# Reading a minibinder interface, one mutation at a time

The target is a hydrogenase expression/formation protein from the Terrabacteria group, possibly a single domain of it.

Target sequence: MKKIVLLGIGNLLYSDEGLGVQVVQALQREYFFPDNVEVVDGGTQGLLLLEYLEEADYFLCVDAVNGGEEPGTLIRMEREELPHYVGIKMSQHQLGFQEVLALARLRGTLPEKIVLLGLQPASFDFGMELSAPIYQALPTLKEALLEQLREWDAMPLKIE

Starting binder, 63 residues: GMTIEEQIEAHTDDLNTAIATLIKLIRLKANTSSGEEKRGYSKLRDITIDLIKRVSKQIEDLL

The predicted pose of the binder on its target:
Amino acid sequence: MKKIVLLGIGNLLYSDEGLGVQVVQALQREYFFPDNVEVVDGGTQGLLLLEYLEEADYFLCVDAVNGGEEPGTLIRMEREELPHYVGIKMSQHQLGFQEVLALARLRGTLPEKIVLLGLQPASFDFGMELSAPIYQALPTLKEALLEQLREWDAMPLKIE
Amino acid sequence: GMTIEEQIEAHTDDLNTAIATLIKLIRLKANTSSGEEKRGYSKLRDITIDLIKRVSKQIEDLL
């Protein structure tokens, strides 16, 4: 059975930057995940994030993605597209996901499958509210995440 | 395939990434008071140094 990690990336204090964390937290409240799926909401960084990457067979991450699309557009990237990934801006105060991905790539320890699902953001303003386009697109993002887990034979069971 | 020059350019990009990461790790370690965070940054620093050595060796082997 494959080890699967679902990671929400983001900063809840900056509008649409928090969407990955919010979606993963919503899924945790709404579903029972199979035992082989480890759900990690934001805050994971540095060595711990590298350990999750190196332990996973399949890695699903969720983030706001600058793909040059209209706000709210669903964006999907796979392992080979990740060097072009433009996500959460790199923080001077932490070693972030893009930096850890680069380390894992150089070590030859990237997971067998990596998928990033995200939405094109409309706002990075200080504040905890998602923009209207992002809020309206959340159901689409949730369904895409569930479909990806289904394709990996790891469909969660709805609690409600 | 790739020419020797193209291979060296790719390795140089990898080296630059690792060096930038190393510099950031040194700063992050110096700026935290958490012992656990210091240990994590130290382990990542050591990993990054080993990668720099490996990439440098790959360039050397092409010459």

The target's site includes helical residues L47, L50, S91 to H93, E99, A102, L103 and R105 to R107, plus loop residues Q45, G46, Q94 and L95. Two binder helices face it. Every structure and outcome here is predicted rather than measured, and real binding may differ.

Each variant carries one binder mutation and is compared with the best design so far, the incumbent.

## 1. I47L

Does I47L compromise binding?

Result: Yes, binding is predicted to suffer. Binder I47, on helix 2, rests against target R107, while the leucine variant cannot be placed reliably. Both side chains are equally large, so branching may matter. Isoleucine stays.

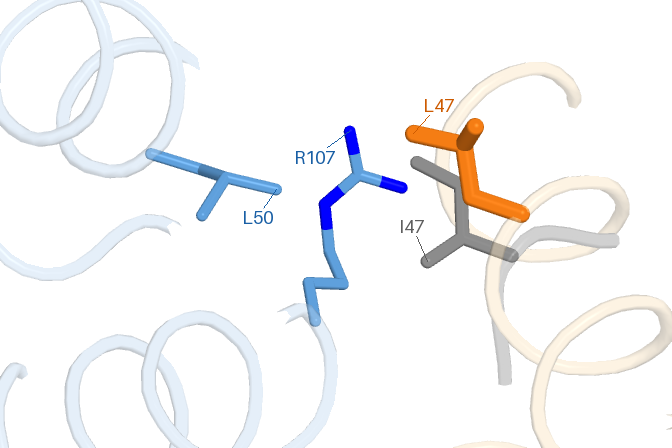
I47L near target L50 and R107, with the old side chain gray, the new one orange and target residues blue. Only one of the repeated predictions is pictured each time, with dashes for its possible hydrogen bonds; the discussion ignores those that don't recur across predictions.

## 2. L25I

Does L25I favour or disfavour binding?

Result: The prediction favours it. On helix 1, isoleucine keeps the leucine's contact with target L95. Binder K24 now also reaches L95, and binder Y41 hydrogen-bonds to target Q45, suggesting a subtly better fit. This variant becomes the incumbent.

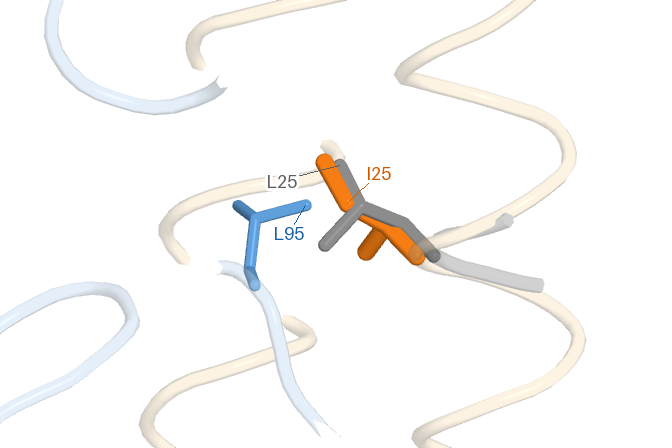
L25I beside target L95.

## 3. D14N

How does D14N affect the thermodynamic favourability of binding?

Result: It is predicted to fall sharply. Binder D14, on helix 1, touches target L106 and, in the starting design, forms a salt bridge with R105. Asparagine yields no dependable model, perhaps because it lacks the negative charge. Aspartate stays.

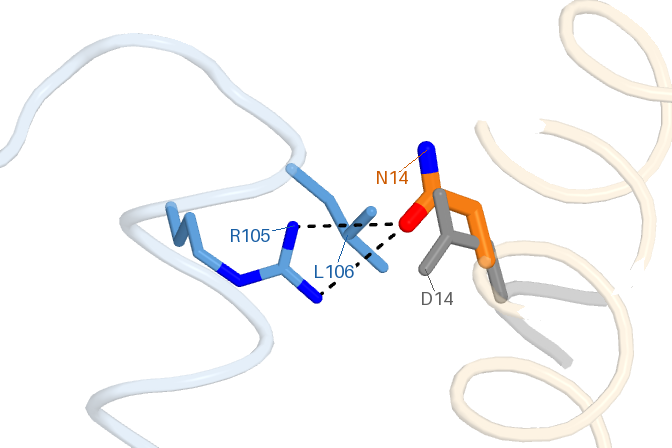
D14N beside target R105 and L106.

## 4. L51N

Might L51N make this a weaker binder?

Result: Yes, much weaker in the prediction. Binder L51, on helix 2, lies against target L106 and R107. With asparagine the docking is uncertain; a small polar amide probably covers that surface poorly. Leucine stays.

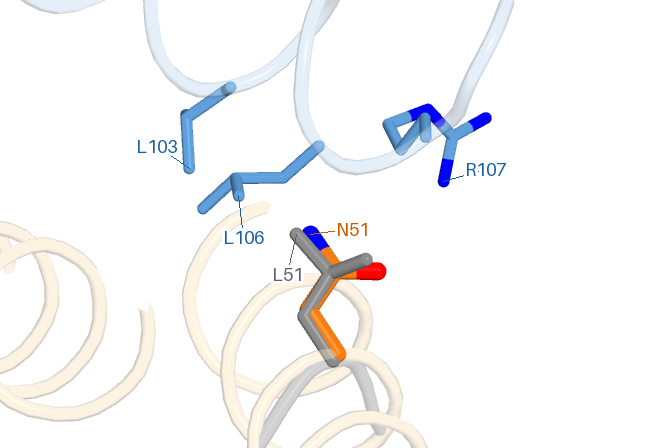
L51N laid onto the earlier design's pose, with target L103, L106 and R107.

## 5. L51Y

Is binding compromised by L51Y?

Result: Yes, severely, according to the model. Tyrosine offers ample nonpolar surface, yet no reliable arrangement emerges. Its long, flat ring may not suit leucine's place against target L106 and R107. The incumbent stands.

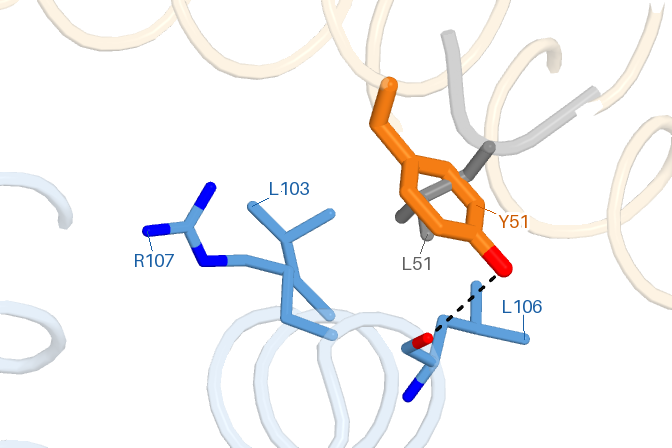
L51Y near target L103, L106 and R107.

## 6. I25K

Would you say I25K favours binding or disfavours it?

Result: It strongly disfavours predicted binding. Binder I25 meets target L95, and lysine leaves the binder's placement in doubt. A charge is plausibly unwelcome against that hydrocarbon side chain. Isoleucine stays.

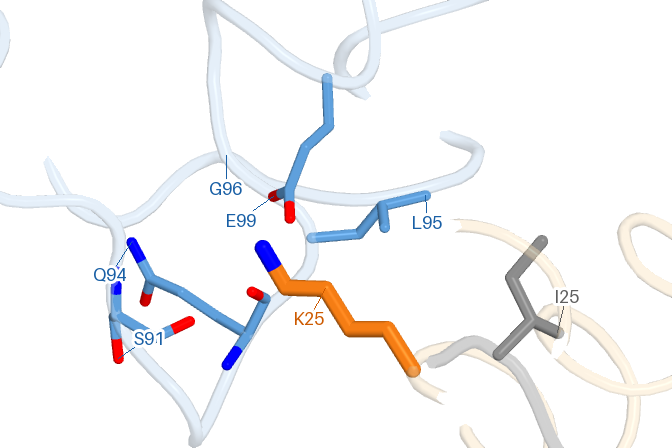
I25K laid onto the earlier design's pose, with target S91, Q94, L95, G96 and E99.

## 7. K24T

What does K24T do to the favourability of binding?

Result: The computed favourability goes down. From helix 1, binder K24 hydrogen-bonds to the target backbone at S91 and Q94, touches L95 and forms a salt bridge with E99. Threonine gives no trustworthy model and presumably lacks the necessary reach and charge. Lysine stays.

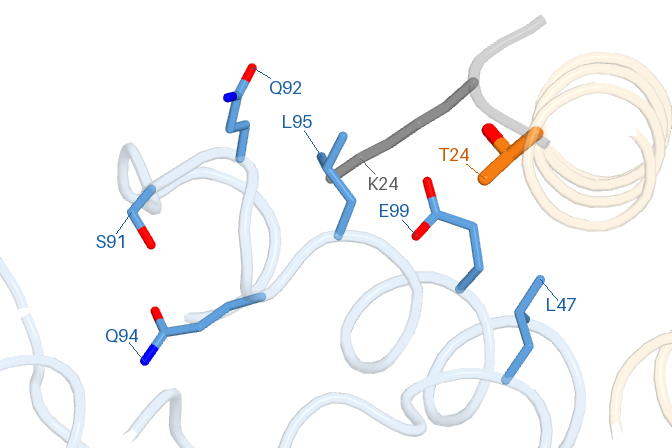
K24T with target L47, S91, Q92, Q94, L95 and E99.

## 8. T48M

Could you tell me whether T48M weakens the binder?

Result: Yes, it is expected to be far weaker. Binder T48, on helix 2, only grazes target L103. Methionine might crowd the interface, but the variant's placement is too uncertain to tell. Threonine stays.

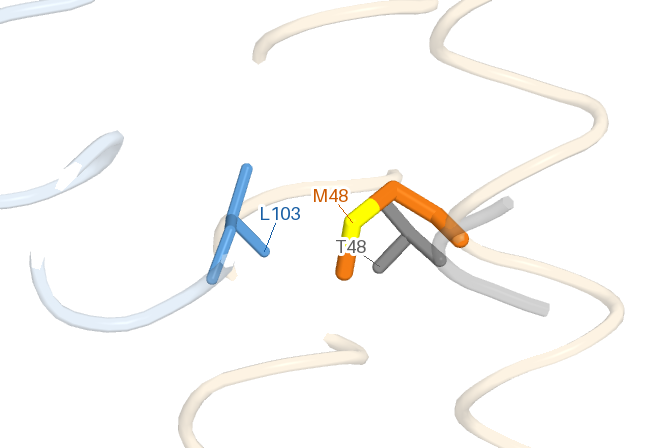
T48M beside target L103.

## 9. A18L

Does A18L compromise binding?

Result: No, it greatly strengthens predicted binding. Binder A18, on helix 1, scarcely reaches target L106, whereas leucine settles against it. Binder L51 also gains target L103, although binder Y41 loses its hydrogen bond to target Q45. Filling a hydrophobic gap probably outweighs that loss. This is the new incumbent.

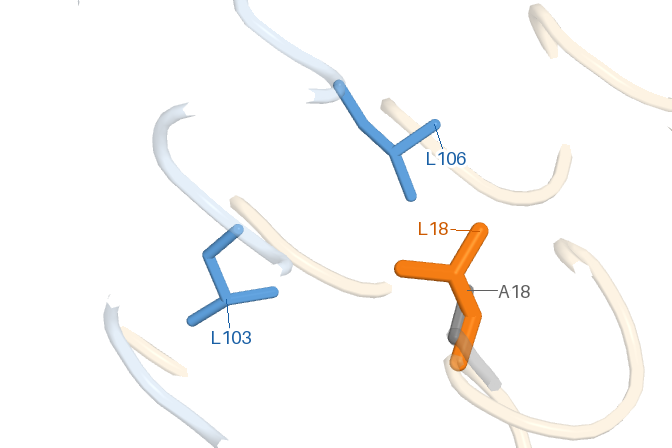
A18L beside target L103 and L106.

## 10. L44Y

Is binding favoured or disfavoured by L44Y?

Result: Neither, as modelled. Binder L44, on helix 2, touches target G46 and L47. Tyrosine contacts L47, L50, L95, V100 and L103 and hydrogen-bonds to the L47 and L50 backbone. Binder E37 and Y41 gain target L47, but binder K43 loses it, and binder K24 and I25 lose target L95. Gains and losses may cancel. Leucine stays.

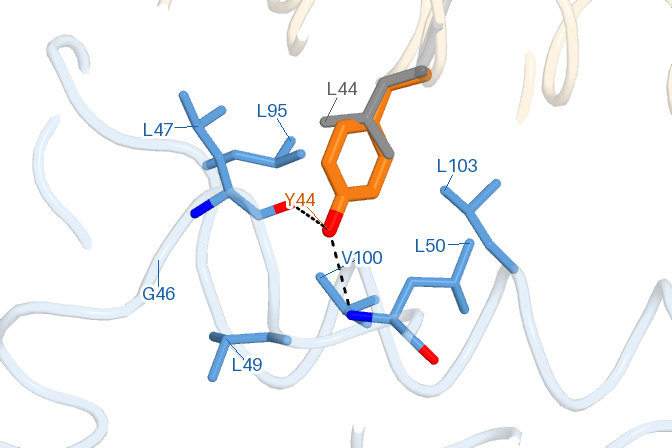
L44Y among target G46, L47, L49, L50, L95, V100 and L103.

## 11. L44M

How is the favourability of binding affected by L44M?

Result: It drops in the prediction. Methionine keeps leucine's contacts with target G46 and L47 and adds L50 and L95, so the contacts do not explain the decline. The incumbent stands.

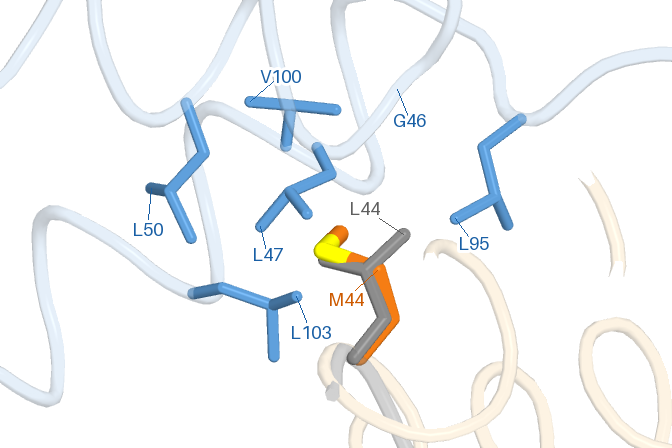
L44M among target G46, L47, L50, L95, V100 and L103.

## 12. L51S

Would L51S give us a weaker binder?

Result: Yes, a far weaker one is predicted. Binder L51 now spans target L103, L106 and R107, whereas serine merely brushes R107. Binder T48 moves against target L103, but apparently cannot replace the lost hydrophobic cover. Leucine stays.

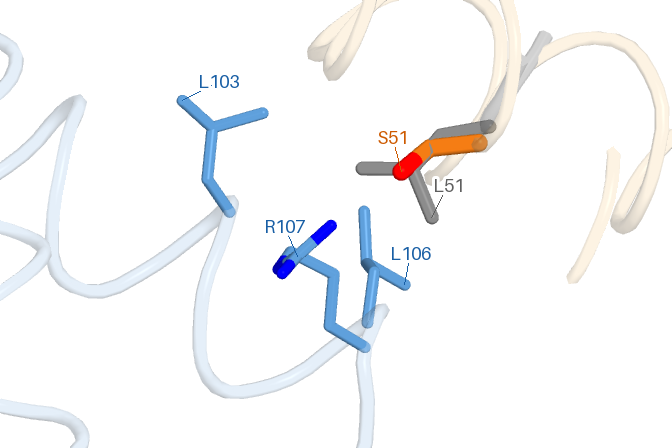
L51S near target L103, L106 and R107.

## 13. L28M

Can you tell me if L28M compromises binding?

Result: Yes, modelled binding is compromised. Binder L28, on helix 1, lies against target H93, Q94 and L95. Methionine loses L95, though binder T21 gains target E99. Leucine's branched tip may cover L95 better, and it is retained.

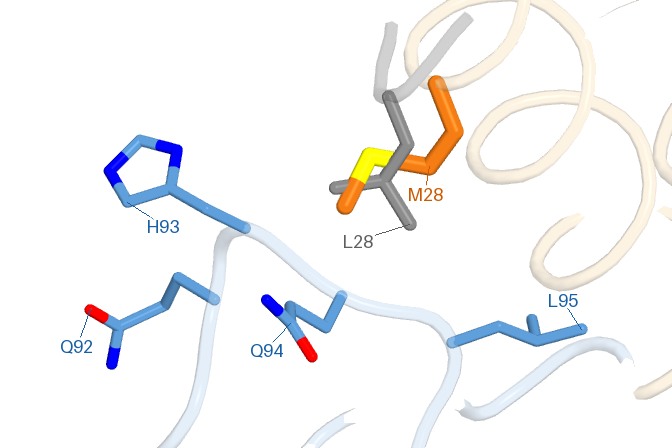
L28M beside target Q92, H93, Q94 and L95.

## 14. T21I

Does T21I work for or against binding?

Result: For it, the model predicts. In the incumbent, T21 on helix 1 hardly meets target L103. Isoleucine sits against both L103 and E99, while binder R27 hydrogen-bonds to the target Q92 backbone and binder Y41 to target Q45. A larger nonpolar branch likely fits better than a hydroxyl. This variant becomes the incumbent.

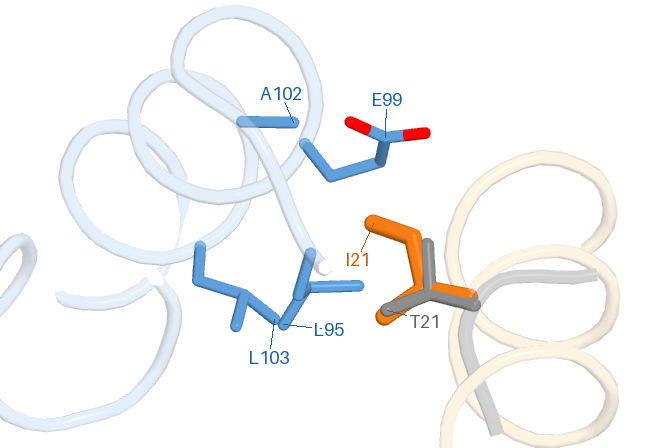
T21I among target L95, E99, A102 and L103.

## 15. L51Y

With L18 and I21 now in the binder, how does L51Y affect the favourability of binding?

Result: It is computed to fall steeply. Tyrosine keeps target L106 and R107 but loses L103, and binder R27 loses its hydrogen bond to target Q92. Alongside the asparagine and serine results, this suggests that both shape and hydrophobicity matter here. Leucine stays.

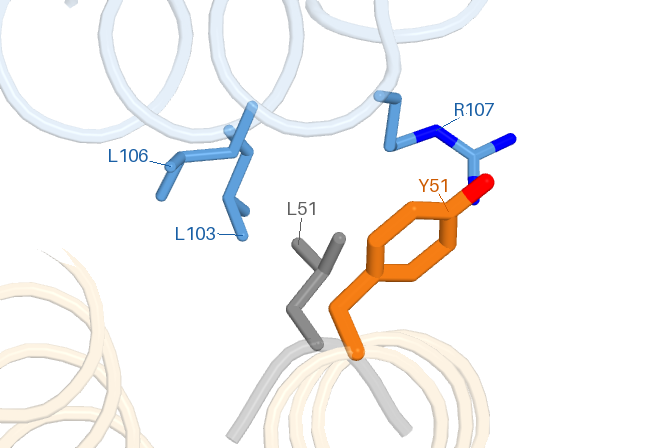
L51Y near target L103, L106 and R107.

## 16. L44Y

With I21 now in the binder, might L44Y weaken binding?

Result: No, predicted binding is about equivalent. Tyrosine keeps target G46 and L47, adds L50, L95, V100 and L103, and hydrogen-bonds to the G46 and L50 backbone. Binder E37 and Y41 gain target L47, and binder K43 trades that contact for a salt bridge with target E51. However, binder R27 and Y41 lose their hydrogen bonds, so the exchange may again be even. Leucine stays.

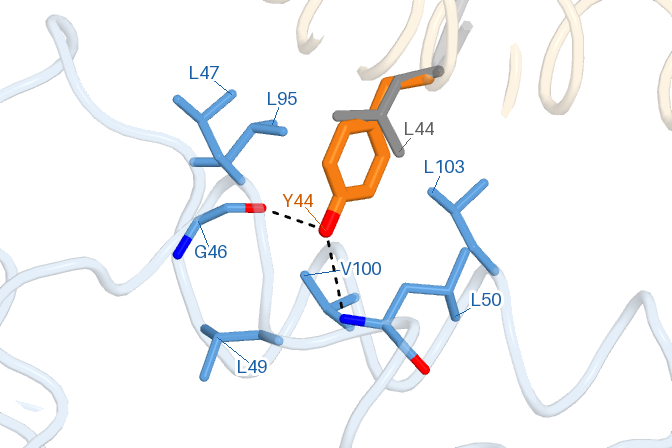
L44Y among target G46, L47, L49, L50, L95, V100 and L103.

## What this target wants

The best design is variant 14, carrying L25I, A18L and T21I. Its interface is confidently modelled, and it is predicted to bind far better than the starting design.

Final sequence: GMTIEEQIEAHTDDLNTLIAILIKIIRLKANTSSGEEKRGYSKLRDITIDLIKRVSKQIEDLL

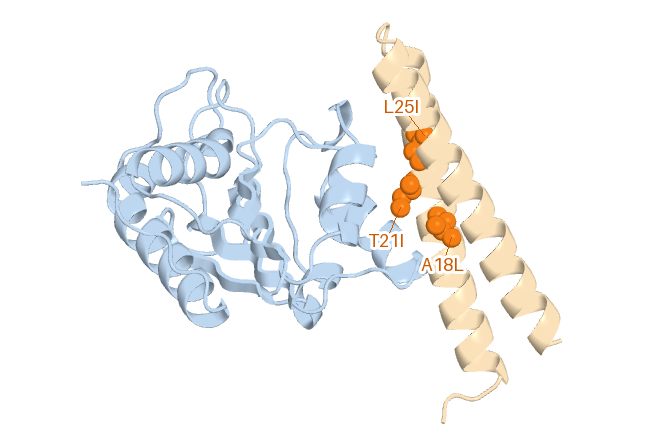
The whole final complex, target pale blue and binder pale orange, with side chains that differ from the start as orange spheres.

The predictions favour branched hydrophobic side chains over the target's leucines. Binder L18, I21 and L51 together cover target L103 and L106, while binder I25 and L28 cover target L95. Binder I47 meets target R107, and binder L44 meets target G46 and L47, where tyrosine does about as well.

They also favour charged partners around this core: binder D14 for target R105, and binder K24 for target E99 and the nearby backbone. Binder R27 and Y41 add hydrogen bonds, though neither is tested directly.

The predictions argue against removing the charges at binder positions 14 and 24, and against lysine at 25, leucine at 47, methionine at 28, 44 or 48, and small polar residues or tyrosine at 51. Added bulk appears to help where a branched side chain fills a gap, but extra contacts alone do not ensure better predicted binding.